Researcher: What is the target, and where is the binder meant to sit?

Modeller: The target is deoxyxylulose-5-phosphate synthase from Actinomycetes, possibly just one domain of it. The site is a largely helical surface with adjoining loops, mixing nonpolar and charged side chains. Every structure and binding outcome here comes from computation rather than measurement.

Researcher: The target sequence is: MPHRFAHVCLDCRISLKLARYDERGGERGHRCPRCREALVCAGDAFAAPPRRDVDAWRVVGALLAAGVDFRQACCGCGPGYRPRTLREVRERTERARRTGEPLGRALRTPQAARVPMAKVA

The starting antibody Fv, numbered sequentially along each chain, is: VH: QVQLVQSGAEVKKPGASVKVSCKASGYIGFDDLIHWVRQAPGQGLEWMGRIKIQLNLKKYAPRLQDRVTMTRDTSTSTVYMELSSLRSEDTAVYYCARGIWLEDYGMDVWGQGTTVTVSS VL: DVVMTQSPLSLPVTLGQPASISCKSSQSLLDFDGYYLLNWFQQRPGQSPRRLIYKASNRASGVPDRFSGSGSGTDFTLKISRVEAEDVGVYYCMQYAQFPFTFGQGTRLEIK

Backbone model:
């Protein structure tokens, strides 16, 4: 049986479990049944938010656009840390921009770097 | 800030194709998208479609979907719009416009426009 | 497709006087977050369009305070409190609640 991955349409906020690879190991293209936009592979450990949860879907969209998906970690314990709010996404994006850290790494990091309130001289 | 610079004017015969480029200066974020909007002489604005750049996801206006193709080259921060099977009514100024799809679908920055003239 | 209807199509105005432009949609523009997904654009003669208002009532960065947007449901209004010479041009509303995005036919603002 081919291994199935969640594939999403961000505009329609739907997820379908579909084969990622064809028999020759090439990636399969899939289309949203509602709007015909190409689906994005989200991974095999993806849990789709409720369709009505627009903010959760925006977070999913941000992660996938940044190249961060929801594949199983090597231990099979799920995908590891992922931001759950747009605020978490923005904080890590800003840190990556400021420090030069790769965005994908920043988005997989459970704690945003925090700058303590400096003592005023 | 982001500026959008488009390719130069084109004159085409009916039945040909045209490919207009839109190059972004400055940083292109993971949530940037480009719309294409055209304006025939003396007429209003018509939305043609958009591309979410990083995801390479495209939506086209249904009236144009059989003739329009949008592509991107992330290494040069350039988006392309190609319109095939040109007709005289495709004579227009073609604009690209940026949006940020996580916040607002936008059109907050516009290119200078590209005049495409289709004549026999 | 959502049809956007502007009125008036031609609007001569005396300098310093207010102007008001109506935009009506064939369907509600309300999104899941409670915002109306309607933009207003200005196109000065010979220039690219410029965004004035987003989400029906939010003024874009760098847009003068004399521009304001209002409305709900299917009825929206752009107001200019005191028209200046630089306001000459064509004004378009656009809905982005449903694909395809659609524009009103434009309102040409002229100085009397």
């Amino acid at each position: 049986m081919p291994h199935r991955f969640a594939h999403v349409c961000l505009d329609c906020r739907i997820s379908l479990k579909l084969a990622r690879y064809d028999e020759r190991g090439g990636e399969r293209g899939h289309r949203c049944p509602r709007c015909r936009e190409a689906l994005v592979c989200a991974g095999d450990a993806f849990a789709a938010p409720p369709r009505r949860d627009v903010d959760a879907w925006r977070v999913v969209g941000a992660l996938l656009a940044a190249g961060v998906d929801f594949r199983q970690a090597c231990c099979g314990c799920g995908p590891g840390y992922r931001p759950r709010t747009l605020r978490e996404v923005r904080e890590r994006t800003e840190r990556a921009r400021r420090t030069g850290e790769p965005l994908g790494r920043a988005l997989r990091t459970p704690q945003a770097a925090r700058v303590p309130m400096a003592k005023v001289a | 800030q982001v500026q959008l610079v488009q390719s130069g004017a084109e004159v085409k015969k009916p039945g040909a194709s045209v490919k207009v480029s839109c190059k972004a200066s400055g940083y292109i974020g993971f949530d940037d998208l480009i719309h294409w909007v055209r304006q025939a002489p003396g007429q209003g604005l018509e939305w043609m479609g958009r591309i979410k750049i990083q995801l390479n996801l495209k939506k086209y206006a249904p009236r144009l979907q059989d003739r329009v193709t949008m592509t991107r080259d992330t290494s040069t921060s350039t988006v392309y719009m190609e319109l095939s099977s040109l007709r005289s009514e495709d004579t227009a100024v073609y604009y690209c416009a940026r949006g940020i799809w996580l916040e607002d679908y936008g059109m907050d920055v516009w290119g200078q426009g590209t005049t495409v003239t289709v004549s026999s | 497709d959502v049809v956007m209807t502007q009125s008036p199509l031609s609007l001569p105005v005396t300098l310093g006087q207010p102007a008001s432009i109506s935009c009506k949609s064939s369907q509600s523009l309300l999104d899941f977050d409670g915002y109306y997904l309607l933009n207003w654009f200005q196109q000065r003669p010979g220039q690219s369009p410029r965004r004035l208002i987003y989400k029906a009532s939010n003024r874009a960065s760098g847009v003068p305070d004399r521009f304001s947007g209002s409305g709900s449901g299917t009825d929206f209004t752009l107001k200019i409190s005191r028209v200046e010479a630089e306001d000459v041009g064509v004004y378009y509303c656009m809905q982005y609640a449903q694909f395809p995005f659609t524009f009103g036919q434009g309102t040409r603002l002229e100085i009397k």

What does heavy F30H do?

Modeller: Heavy Phe30, in CDR-H1, rests against target Ala62, Ala65 and Thr93. The design is predicted to bind far worse than the start. Histidine keeps the alanines but loses Thr93, and its smaller, more polar ring probably suits this mostly nonpolar patch less well.

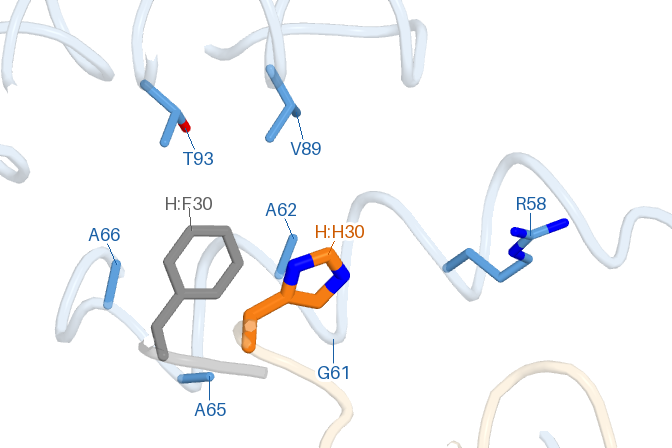
Heavy F30H near target Ala62, Ala65 and Thr93, with the old side chain gray, the new one orange and target residues blue. Here and below, any dashes link polar atoms that lie close in one sampled model; the discussion ignores those that don't recur across predictions.

Researcher: And light D33N?

Modeller: Light Asp33, in CDR-L1, forms a salt bridge with target Arg58 but lies close to target Asp55. This design outperforms the start in silico and becomes the current lead. Asparagine hydrogen-bonds to Asp55, and light Phe99 gains contact with target Asp11. Relieving repulsion between the acids seems worth more than the lost bridge.

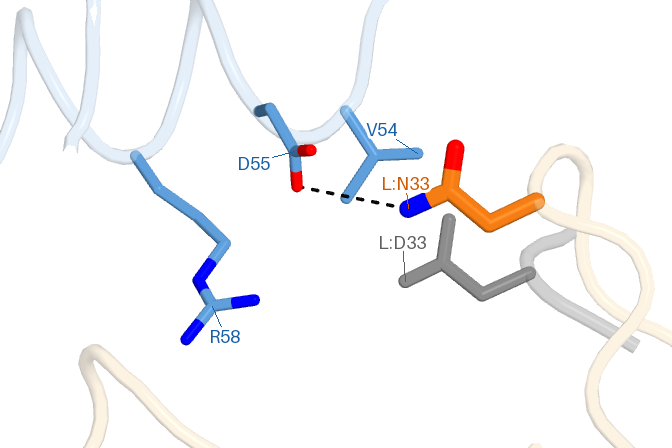
Light D33N beside target Val54, Asp55 and Arg58.

Researcher: On that background, what about heavy F30H/E103D/D104N?

Modeller: Heavy Phe30 now also touches target Leu103. In CDR-H3, the backbone of heavy Glu103 hydrogen-bonds to target Arg58, while heavy Asp104 has no regular partner. The combination is predicted to bind worse than the current lead. His30 meets target Ala65, Ala66 and Leu103, Asp103 bridges to target Arg90, and Asn104 grazes Arg58. Losing target Ala62 and Thr93 may matter, but the edits' effects are entangled.

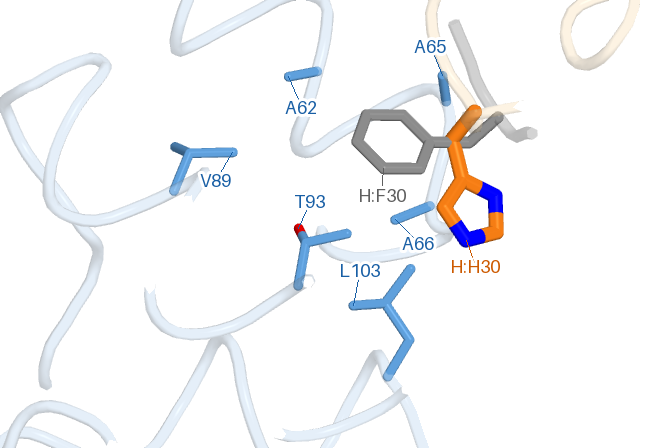
Heavy F30H among target Ala62, Ala65, Ala66, Thr93 and Leu103.

Researcher: What about heavy E103D alone?

Modeller: It shortens the residue whose backbone bonds to target Arg58, and the design underperforms in silico. Aspartate only brushes Arg58, and light Phe32 loses target Val54. The shorter side chain may shift how the loop sits.

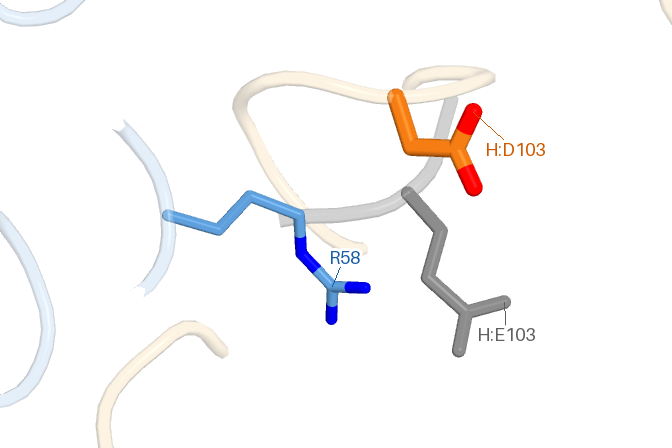
Heavy E103D near target Arg58, with the old binder overlaid on the new pose.

Researcher: What happens with heavy K59W?

Modeller: Heavy Lys59, in CDR-H2, forms a salt bridge with target Asp11 and touches Cys35 and Glu37. Predicted binding is far worse. Tryptophan hydrogen-bonds to the Cys35 backbone and lies against Glu37, which gains a bridge from heavy Lys52. However, heavy Leu57 loses target Glu37 and Ala38, and light Phe32 loses target Arg52. The missing charge and added bulk probably both cost something.

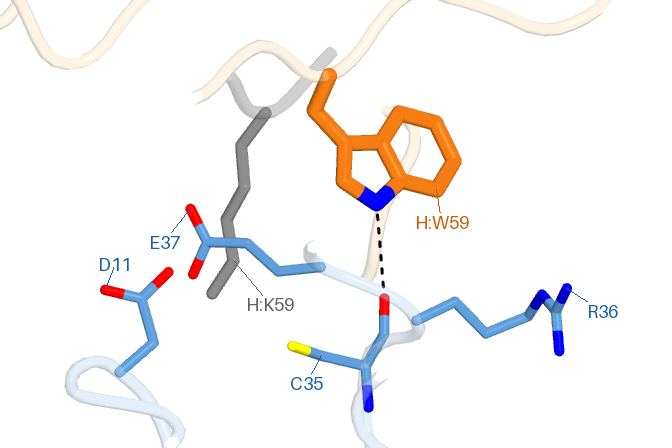
Heavy K59W beside target Asp11, Cys35 and Glu37.

Researcher: And light F32L?

Modeller: Light Phe32, in CDR-L1, contacts target Arg13, Arg52 and Val54. The prediction is essentially unchanged, so the current lead stays. Leucine keeps Arg52 and Val54, suggesting that the ring and its Arg13 contact add little.

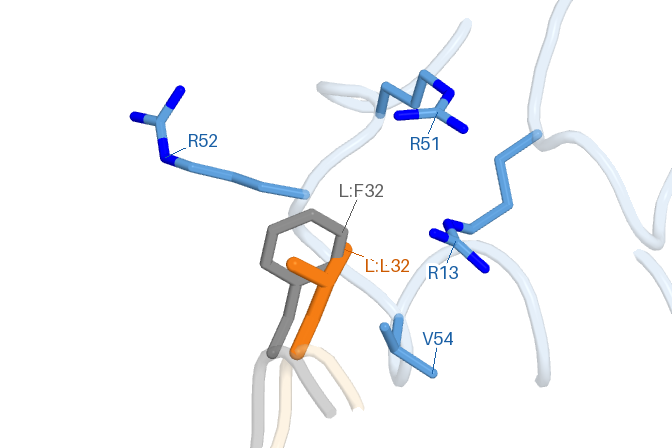
Light F32L near target Arg13, Arg52 and Val54.

Researcher: How does heavy F30H/D104N fare with light F32S?

Modeller: Heavy Phe30 covers the alanine patch, heavy Asp104 is unpartnered, and light Phe32 has the contacts just described. The design underperforms the current lead in silico. His30 again lacks target Ala62 and Thr93, and heavy Leu102 also loses Ala62. Asn104 hydrogen-bonds to target Arg58, Ser32 bonds to the backbone of target Arg52, and heavy Tyr27 reaches target Arg97. The lost packing may outweigh these gains.

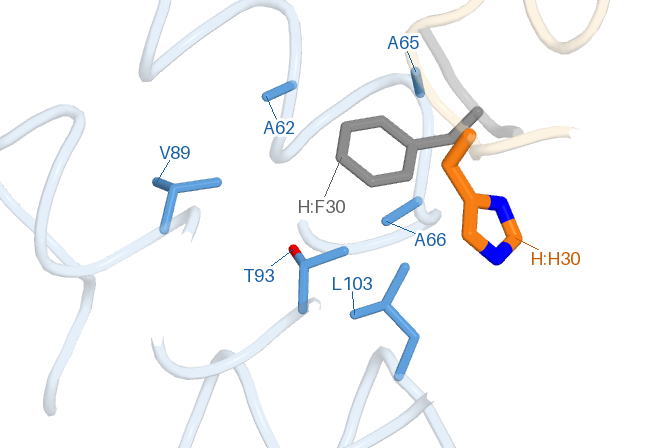
Heavy F30H with target Ala62, Ala65, Ala66, Thr93 and Leu103.

Researcher: What about heavy F30H/Q54A with light A60D?

Modeller: Like heavy Phe30, heavy Gln54 in CDR-H2 touches target Ala65. Light Ala60, in CDR-L2, makes no lasting contact. This design is predicted to bind about as well as the current lead and is not kept. His30 sits as before, Ala54 retains Ala65, and Asp60 finds no partner. The contacts don't explain why histidine is tolerated here.

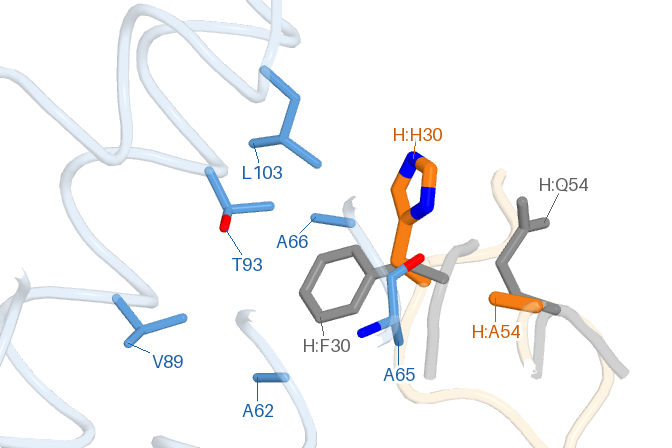
Heavy F30H/Q54A near target Ala62, Ala65, Ala66 and Leu103.

Researcher: And heavy R50L/L55Y with light F99Y?

Modeller: In CDR-H2, heavy Arg50 forms salt bridges with target Asp11 and Glu37, and heavy Leu55 nestles against target Val40, Leu64 and Ala65. Light Phe99, in CDR-L3, touches Asp11. The design is predicted to bind far worse. Its placement is too uncertain to assign contacts. Lost charge pairing or crowding by tyrosine could be responsible, but no edit can be singled out.

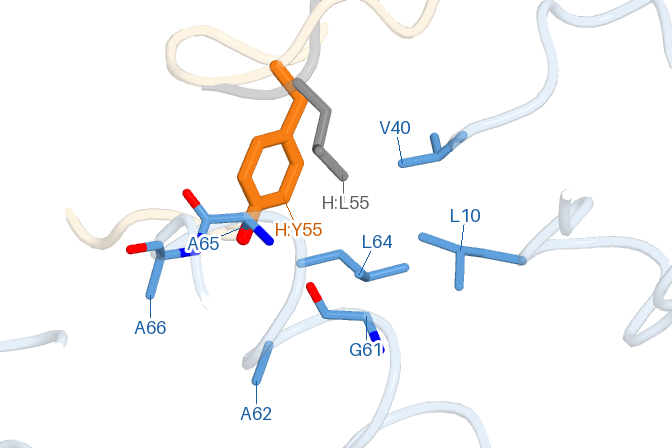
Heavy L55Y near target Val40, Leu64 and Ala65, with the variant overlaid on the earlier design's pose.

Researcher: What does heavy W101T do?

Modeller: Heavy Trp101, in CDR-H3, lies over target Gly61 and Ala65. The design underperforms by a wide margin in silico. Threonine makes only glancing contact with target Arg58. Glycine and alanine leave room for a broad ring against a helix, and threonine is probably too small to fill it.

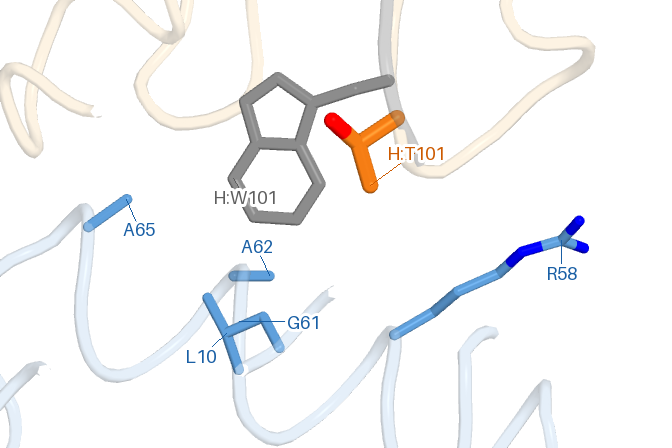
Heavy W101T beside target Arg58, Gly61 and Ala65.

Researcher: And heavy F30W?

Modeller: Heavy Phe30 spans target Ala62, Ala65, Thr93 and Leu103. With tryptophan, the design is predicted to bind worse. The new ring touches only target Ala62 and Val89, and heavy Leu102 loses Ala62. It may be too large to settle where phenylalanine does.

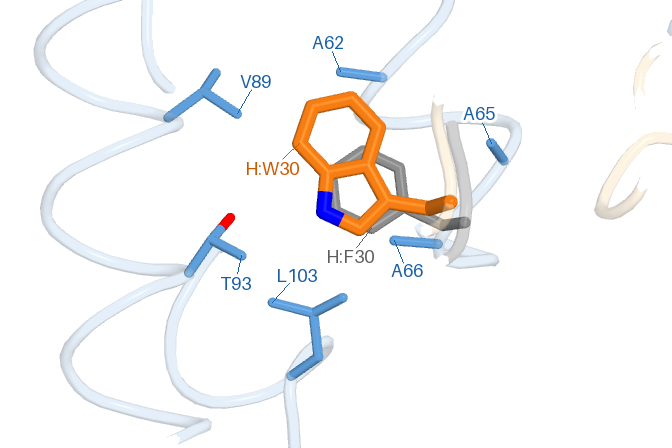
Heavy F30W among target Ala62, Ala65, Val89 and Thr93.

Researcher: What about heavy L102D?

Modeller: Heavy Leu102, in CDR-H3, leans on target Arg58 and Ala62, and its backbone hydrogen-bonds to Arg58. Far worse binding is predicted. Aspartate bridges to target Arg90 instead, heavy Asp104 pairs with Arg58, and heavy Trp101 trades target Gly61 for Leu86. The loop appears to rearrange, with new salt bridges failing to repay the lost packing.

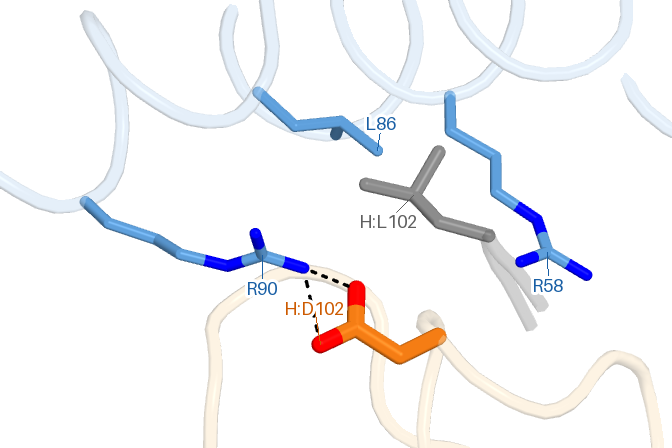
Heavy L102D near target Arg58, Leu86 and Arg90, with the old binder overlaid on the new pose.

Researcher: How does heavy K52F/D104N fare with light F32S?

Modeller: Heavy Lys52, in CDR-H2, bridges to target Asp11, heavy Asp104 lacks a stable contact, and light Phe32 touches target Arg13, Arg52 and Val54. The design is predicted to bind far better and becomes the current lead, carrying all three edits forward.

Phe52 rests on target Ala65. Asn104 lies against target Arg58 and hydrogen-bonds to it, while Ser32 touches Arg52 and bonds to its backbone. Heavy Trp101 gains packing and backbone hydrogen bonds with Arg58, though heavy Leu57 loses target Glu37 and heavy Lys59 loses target Cys35. Added nonpolar cover and a closer fit around Arg58 plausibly explain the gain. Heavy K52F is never tested alone, so the credit belongs to the combination.

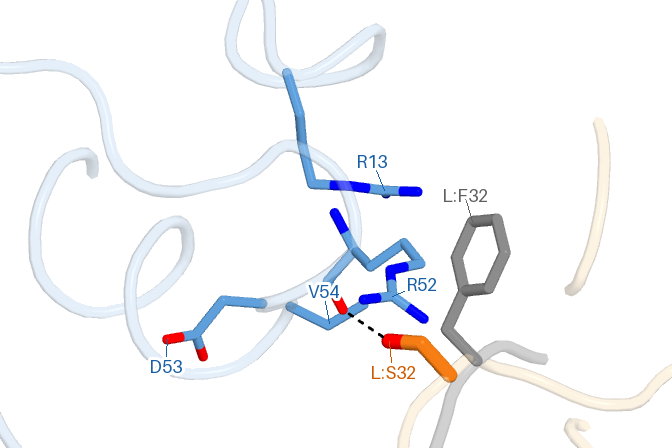
Light F32S beside target Arg13, Arg52 and Val54.

Researcher: What does heavy E103D do on this background?

Modeller: Heavy Glu103 now forms a salt bridge with target Arg90. The design comes out about level in silico, so glutamate stays. Aspartate keeps that bridge. Length may matter less for this pairing than it does in the earlier arrangement against target Arg58.

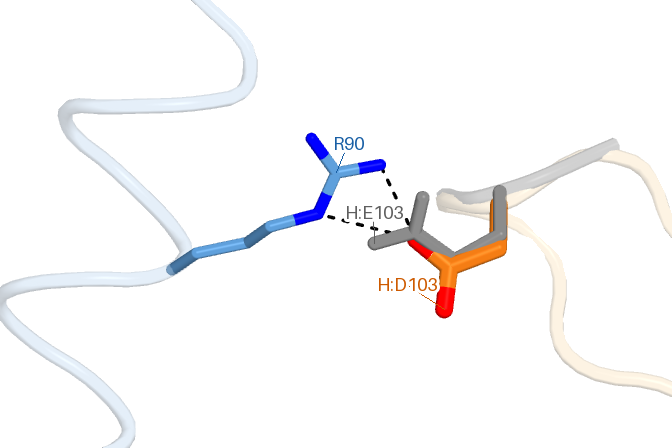
Heavy E103D beside target Arg90.

Researcher: And heavy F30Y?

Modeller: Heavy Phe30 now contacts target Ala62, Ala65, Ala66, Thr93 and Leu103. Predicted binding is about the same, and the current lead stands. Tyrosine preserves those contacts and adds a hydrogen bond to Thr93. The shared ring probably does the work, with the new bond perhaps only offsetting the hydroxyl's lost contact with water.

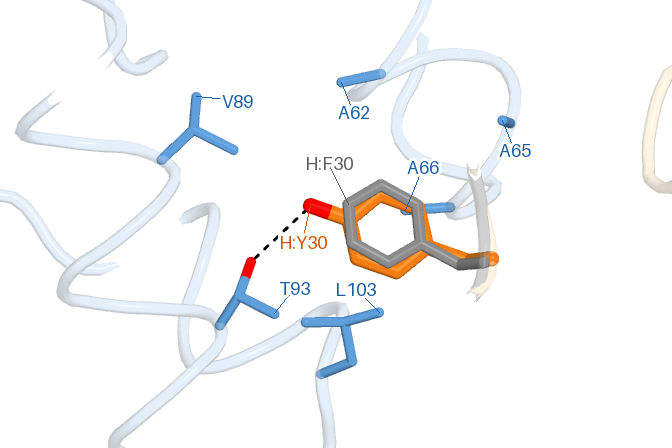
Heavy F30Y among target Ala62, Ala65, Ala66, Thr93 and Leu103.

Researcher: Which design is best overall?

Modeller: The one with heavy K52F/D104N and light F32S/D33N. It is predicted to bind far better than the start, and its interface is modelled with confidence.

Its sequence is: VH: QVQLVQSGAEVKKPGASVKVSCKASGYIGFDDLIHWVRQAPGQGLEWMGRIFIQLNLKKYAPRLQDRVTMTRDTSTSTVYMELSSLRSEDTAVYYCARGIWLENYGMDVWGQGTTVTVSS VL: DVVMTQSPLSLPVTLGQPASISCKSSQSLLDSNGYYLLNWFQQRPGQSPRRLIYKASNRASGVPDRFSGSGSGTDFTLKISRVEAEDVGVYYCMQYAQFPFTFGQGTRLEIK

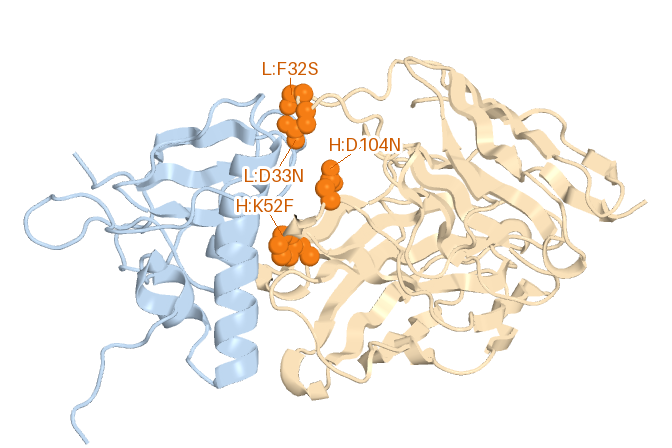
The whole final complex, with the target pale blue, the binder pale orange and side chains that differ from the start as orange spheres.

Researcher: What does this target want from a binder?

Modeller: The predictions favor nonpolar cover over the target's helices, especially around Gly61, Ala62 and Ala65. That means phenylalanine or tyrosine at heavy 30, tryptophan at heavy 101, and leucine at heavy 102, which ends up against target Leu86 and Val89.

Around that core, they favor neutral asparagine at light 33, facing target Asp55. As a set, they also favor heavy Phe52 on target Ala65, heavy Asn104 at target Arg58 and light Ser32 at target Arg52. In that setting, either acid at heavy 103 serves target Arg90. They support keeping heavy Arg50 and Lys59 by target Asp11 and Glu37, and heavy Leu55 on target Leu64, though only Lys59 is tested alone.

They count against an acid at light 33 or heavy 102, a small side chain at heavy 101, tryptophan at heavy 30 or 59 and, in most settings, histidine at heavy 30. Above all, they favor polar contacts that leave the nonpolar packing intact.